Side chain by side chain: a minibinder for NAD(P)H dehydrogenase (quinone)

The starting design is an 82-residue, three-helix minibinder that rests mainly its first and third helices against NAD(P)H dehydrogenase (quinone). Every structure and binding effect described here is a computational prediction, not a measurement.

Target sequence: MQGKILVVYYSLEGNTRLIAETISKEISGDILEIKPKRSIDPHSKIRYFIGGKQAMTKEKPEILPYDINPEDYDVLFIGTPVWAWTFSPAIRSFLANTNLKGKKIALFSCNGGGNGKTFENMKEQLEGNEFLGEIEFKDPLKNDTEQNIERAKKWSNSICK

Starting binder: SEKLRKLQKLLRDLQRFLRGSQRTEAKAVASVARMKANPNASAREREDAYTEEDVRTIRESLALLRPLMARTAREIEEEEAQ

Backbone model:
Amino acid sequence: MQGKILVVYYSLEGNTRLIAETISKEISGDILEIKPKRSIDPHSKIRYFIGGKQAMTKEKPEILPYDINPEDYDVLFIGTPVWAWTFSPAIRSFLANTNLKGKKIALFSCNGGGNGKTFENMKEQLEGNEFLGEIEFKDPLKNDTEQNIERAKKWSNSICK
Amino acid sequence: SEKLRKLQKLLRDLQRFLRGSQRTEAKAVASVARMKANPNASAREREDAYTEEDVRTIRESLALLRPLMARTAREIEEEEAQ
Repeated sequence: MQGKILVVYYSLEGNTRLIAETISKEISGDILEIKPKRSIDPHSKIRYFIGGKQAMTKEKPEILPYDINPEDYDVLFIGTPVWAWTFSPAIRSFLANTNLKGKKIALFSCNGGGNGKTFENMKEQLEGNEFLGEIEFKDPLKNDTEQNIERAKKWSNSICK
Repeated sequence: SEKLRKLQKLLRDLQRFLRGSQRTEAKAVASVARMKANPNASAREREDAYTEEDVRTIRESLALLRPLMARTAREIEEEEAQ
């Protein structure tokens, strides 16, 4: 696969960050973390309720600016935690802030109990692109971490071939 | 119809999320009550407890979710009537 590669992700507790960093290093892609201006406290006892409510109501939180222009890339890996059976509000804001067309897209997610319609819902926001593949991970920071790192490496190489 | 199927799925997800949120609310309320009843709680016990702010946040969010669920149910009825 030829072309510039970007790995875009949002992570609250580091699961999605682990996978995004693994992919970026493996395929020598640039990396962009999406950061909401108002972060959910990752130590809050109600953090998943807050994130899930935002996802269920399709909120588009303000996100911090970034210098990377995603439209300069040919291949984008886009990663999200799964909240309330769908993708995160921060990624919704990112997708709304950019007009990605004619790109090659690969999707990845981290969940604790299932993926729901996460990839289907993301694809609805990414019409006009070529989807190269999808992969989900179940809590990779604490479940089979090394095996999941290897899964991410192999998958990302297969996407880029 | 595809619209009807998506609305039905959304309603099921909203109901599931609401039930989980009500359980979390109950835990938070009980936690706050226990801390009020135990003035000698350790620093760790206080750090591990839910706060009054947590309870308020949950309740405010439930107040937003209930109308969304009611609207979704009405949209399903309207779609079924076509």

On binder helix 1, Phe17 lies among the target's Phe49, Gly52, Lys53, Met56, Ala84 and Trp85. Helix 3 runs from the target's Ile46 along a helical stretch to Thr57, while the binder's loop residue Tyr50 leans on target Lys45 and Ile46. Each mutant is built from, and compared with, the incumbent, meaning the best design so far.

1. Q: What does L14R+F17L do in helix 1? A: The mutant is predicted to bind better and becomes the incumbent. Position 14 trades target Met56 for Trp85, and Leu17 keeps only Trp85 from phenylalanine's broad footprint. The binder shifts, bringing its Leu10 to target Lys117 and its Thr24 to target Phe49. The new seating may help, but this mutant alone cannot divide the credit between the substitutions.

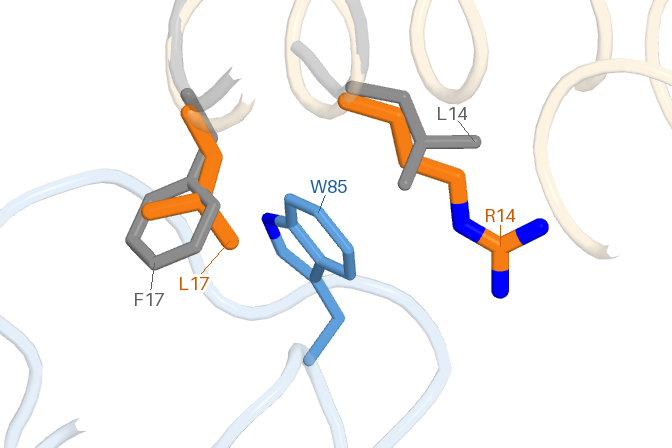
L14R+F17L beside target Trp85, with the old binder overlaid on the new pose, old side chains in gray, new ones in orange and target residues in blue. Here and below, any dashes link polar atoms that lie close in one sampled model; the discussion ignores those that don't recur across predictions.

2. Q: How does A49L+L64I, in the loop and helix 3, fare? A: It ranks far worse. Binder position 49 keeps its backbone hydrogen bond to target Lys45, and Ile64 meets target Lys53, Met56 and Thr57 just as leucine does. These contacts do not explain the drop, and neither substitution can be blamed individually.

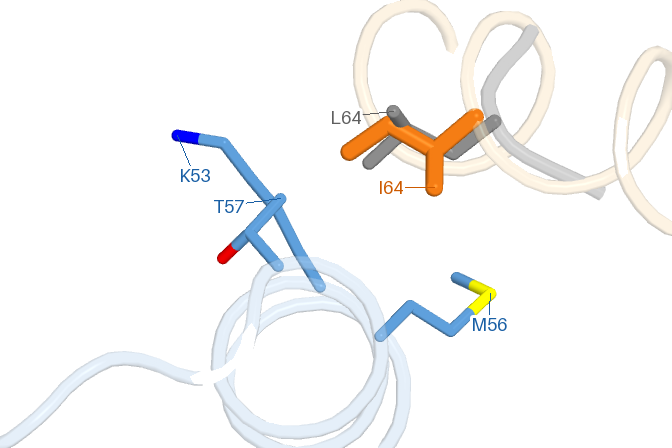
L64I with target Lys53, Met56 and Thr57.

3. Q: What about L64T alone? A: The calculation strongly disfavors it. Leu64 lies against target Lys53, Met56 and Thr57, whereas the threonine mutant cannot be placed on the target with any certainty. A hydroxyl may be ill-suited to a spot lined by methionine and the carbon chain of lysine, though there is no reliable structure to confirm this.

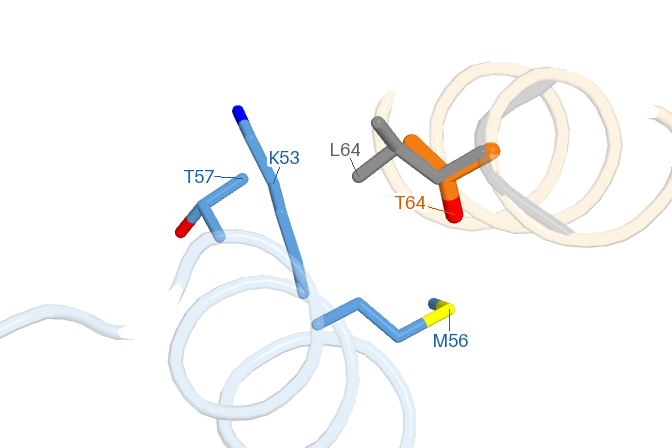
L64T overlaid on the earlier design's pose, with target Lys53, Met56 and Thr57.

4. Q: What follows from I58V in helix 3? A: It is predicted to diminish binding. Both side chains reach target Ile46 and Phe49, but valine has one carbon fewer and probably fills the space between these hydrophobic residues less snugly.

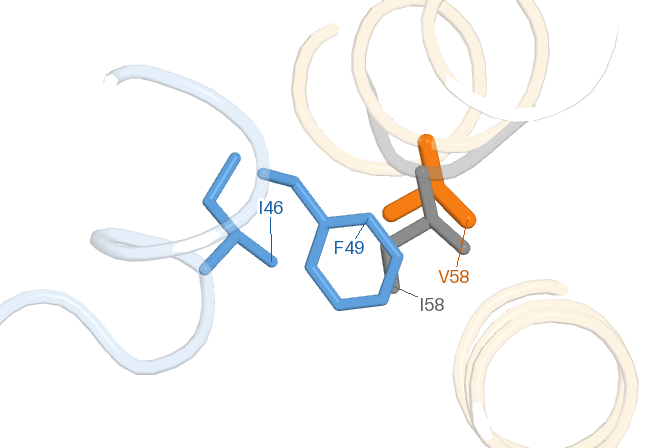
I58V with target Ile46 and Phe49.

5. Q: What happens when R14L restores the starting residue in helix 1? A: The modelled interface deteriorates, so Arg14 stays. Leucine still touches target Trp85. Elsewhere, binder Ser61 gains a hydrogen bond to the backbone of target Phe49, and binder Leu68 loses target Met56. With Leu17 held constant, arginine is the preferred residue, perhaps through its effect on how the helices settle.

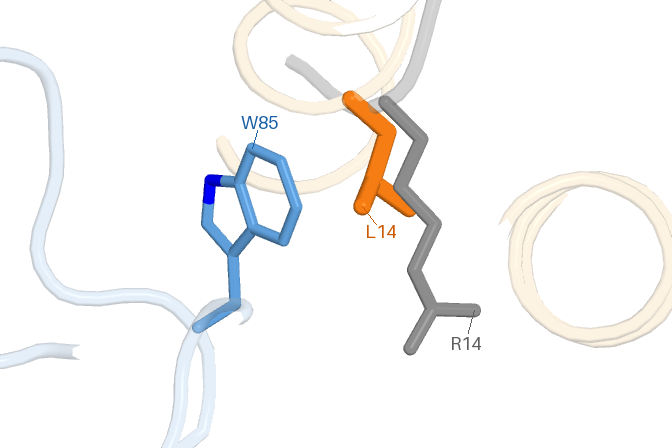
R14L beside target Trp85.

6. Q: How does S61F in helix 3 compare? A: It is predicted to boost binding and is carried forward. Serine contacts only Phe49 on the target, while the new ring also reaches Gly52 and Met56. Glycine's lack of a side chain leaves a hollow on a helix, and filling it plausibly outweighs the lost backbone hydrogen bonds from binder Glu47 and Ala49 to target Lys45.

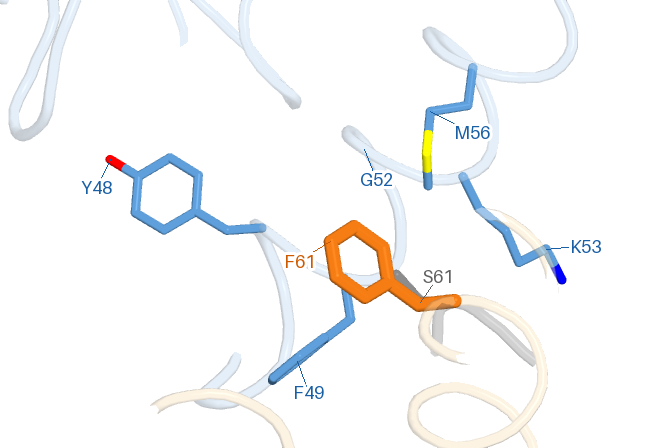
S61F with target Tyr48, Phe49, Gly52, Lys53 and Met56.

7. Q: And L68W, further along helix 3? A: This mutant is predicted to bind worse. Tryptophan keeps leucine's contact with target Met56 and adds Ala84 and Trp85, but binder Leu10 comes away from target Lys117. The bulky ring may disturb the fit of helix 1, so touching more of the target need not help.

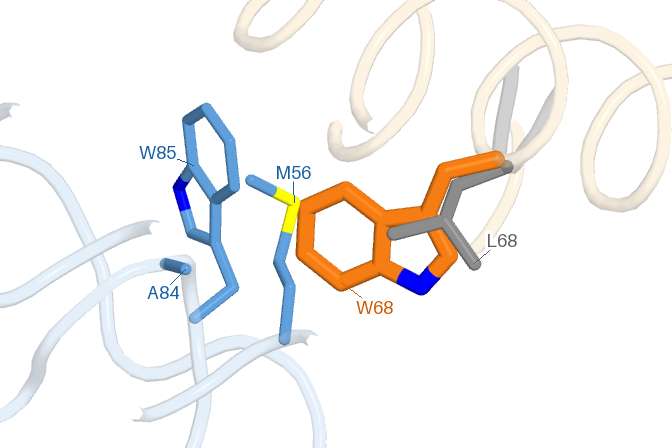
L68W with target Met56, Ala84 and Trp85.

8. Q: What comes of L17I+A49W, in helix 1 and the loop? A: It ranks about the same, and the incumbent stands. Ile17 touches target Trp85 as leucine does. Trp49 makes a backbone hydrogen bond to target Lys45, which alanine only grazes, while binder Asp13 loses its hold on Trp85. The effects could be small or could cancel.

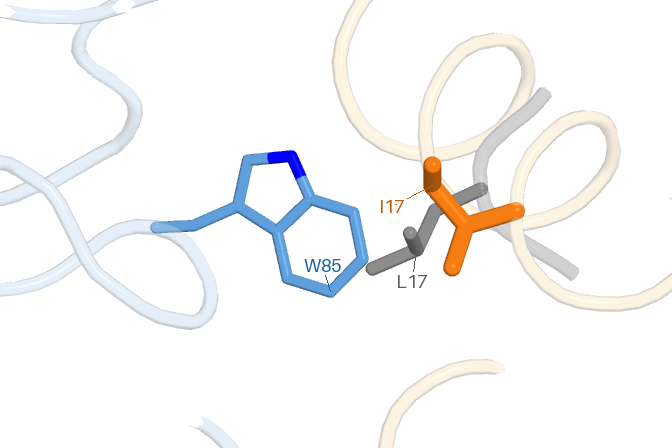
L17I beside target Trp85.

9. Q: What is the effect of Y50F in the loop? A: Predicted binding is essentially unchanged, so tyrosine stays. Either ring rests on target Lys45 and Ile46, suggesting that the hydroxyl is dispensable. Binder Ala49 regains its backbone hydrogen bond to Lys45 without evident benefit.

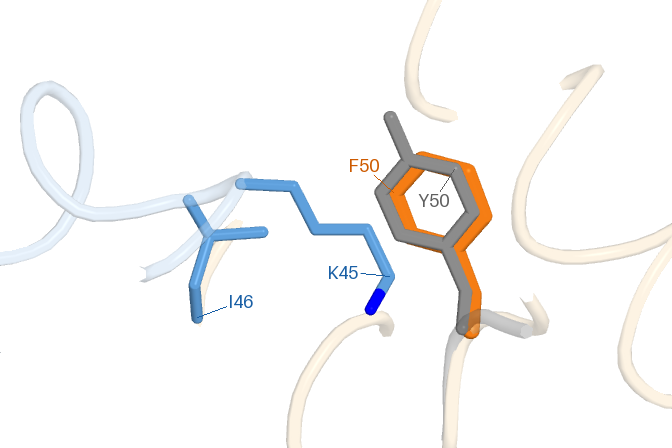
Y50F with target Lys45 and Ile46.

10. Q: Where does R14Q in helix 1 rank? A: It ranks better, and Gln14 joins the incumbent. Like arginine and leucine, glutamine lies against target Trp85, so the contacts do not explain the preference. A neutral polar group may suit this site better than either a positive charge or a pure hydrocarbon.

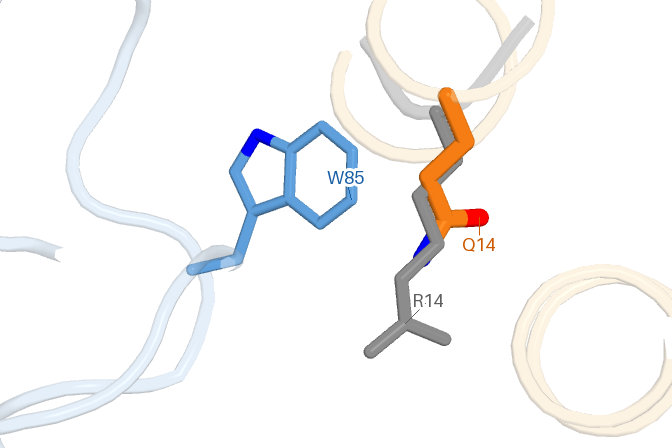
R14Q beside target Trp85.

11. Q: What does T24I change in helix 1? A: The modelled interface holds steady, and threonine is retained. Both residues contact target Phe49, and a larger, more hydrophobic side chain apparently adds little here.

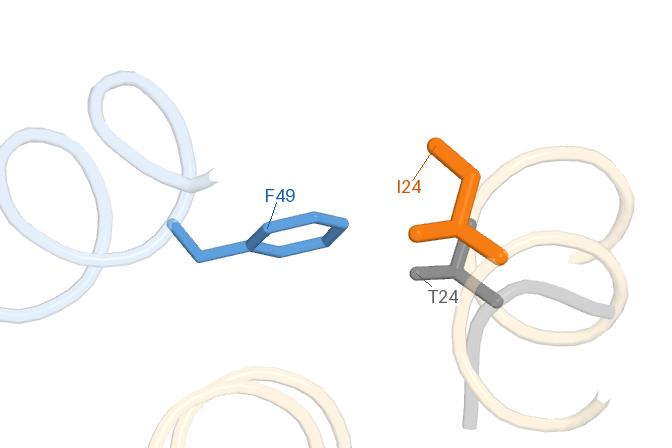
T24I beside target Phe49.

12. Q: How does L17G in helix 1 turn out? A: The calculation favors it, making it the new incumbent. Leucine presses on target Trp85, whereas glycine hardly reaches it. Glycine usually destabilizes helices, and no new contact accounts for the gain. Removing the side chain may relieve crowding around the tryptophan, an idea consistent with the earlier results for phenylalanine, leucine and isoleucine.

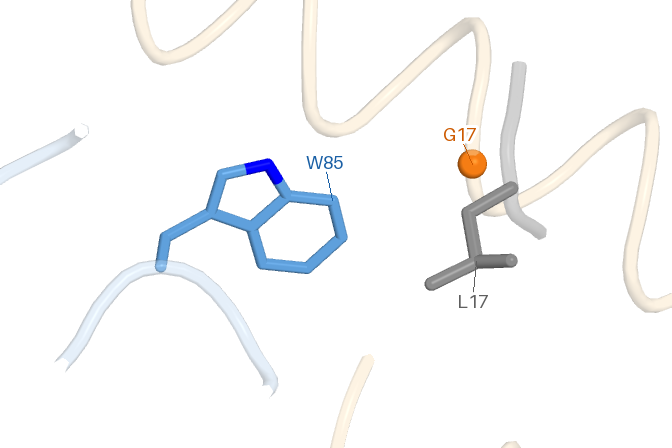
L17G beside target Trp85.

13. Q: What about D54E in helix 3? A: The calculation has no clear preference, so aspartate remains. The longer glutamate keeps the contact with target Ile46 and adds a salt bridge to Lys45. Such pairs often yield little, since both charges give up some contact with water to form them.

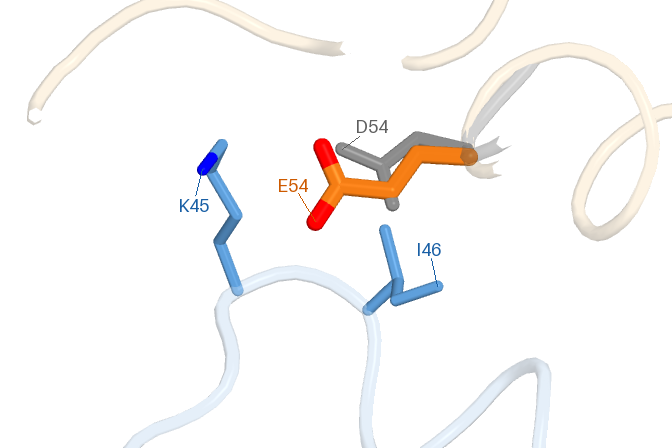
D54E with target Lys45 and Ile46.

14. Q: How does D13N+E75A, in helices 1 and 3, fare? A: It ranks roughly level with the incumbent and is not adopted. Position 13 only brushes target Trp85, Gly113 and Gly114 with either side chain. Ala75 gives up glutamate's salt bridge to target Lys117, so that bridge appears dispensable, at least alongside Asn13.

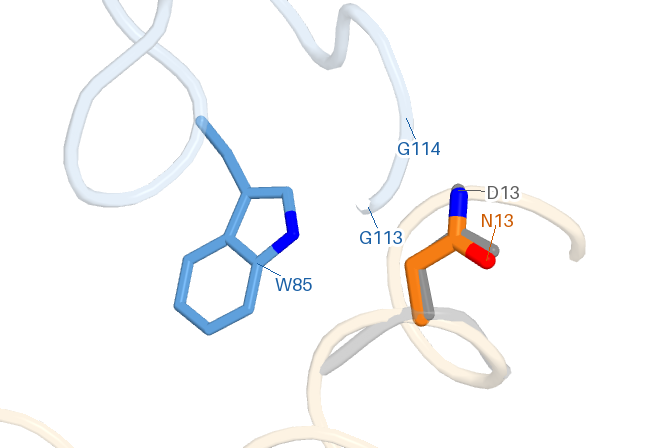
D13N with target Trp85, Gly113 and Gly114.

15. Q: What does L64V do in helix 3? A: Predicted binding stays about the same, and leucine is kept. Valine holds on to target Met56 and Thr57 but loses Lys53, while binder Leu65 picks up Met56. Valine resembles threonine in shape, which points to polarity as the trouble with L64T and argues against blaming branching alone for A49L+L64I. Both inferences are tentative, because the incumbent has since changed, including at nearby Phe61.

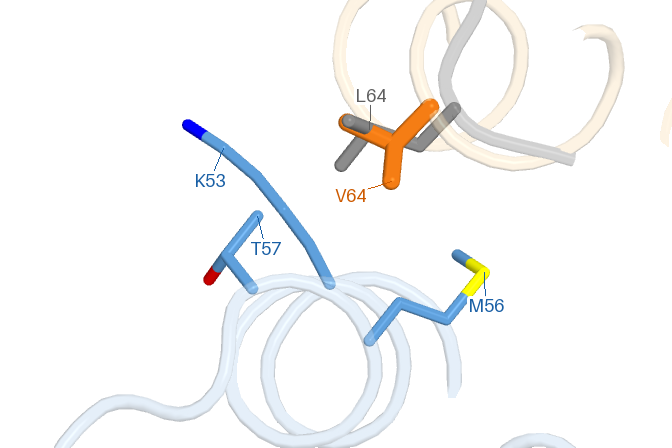
L64V with target Lys53, Met56 and Thr57.

The best design overall is mutant 12, which carries L14Q+F17G+S61F relative to the start. It ranks far better than the starting design, and its interface is predicted with confidence.

Final binder: SEKLRKLQKLLRDQQRGLRGSQRTEAKAVASVARMKANPNASAREREDAYTEEDVRTIREFLALLRPLMARTAREIEEEEAQ

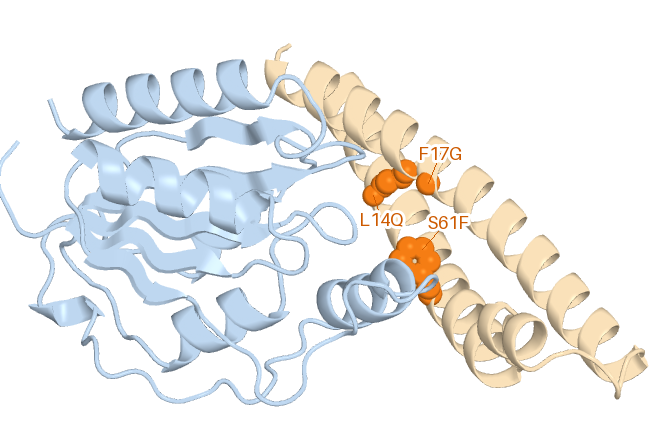
The whole final complex, with the target in pale blue, the binder in pale orange and the L14Q+F17G+S61F sites as orange spheres.

For this target, the predictions favor a hydrophobic stripe along binder helix 3. Ile58 covers target Ile46 and Phe49, an aromatic ring at 61 lies over target Gly52, and leucine or valine at 64 meets target Met56 and Thr57. Binder Leu65 and Leu68 extend the stripe to target Trp85. Facing that tryptophan, the preferred helix 1 has a neutral polar glutamine at 14 and no side chain at 17. In the binder's loop, either tyrosine or phenylalanine serves at 50.

The predictions disfavor shortening Ile58 to valine, placing polar threonine at 64, enlarging Leu68 to tryptophan and returning leucine to 14. Mutants that add or remove a salt bridge to target Lys45 or Lys117 make little computed difference, so the fit of side chains around the target's Phe49, Met56 and Trp85 appears to matter more.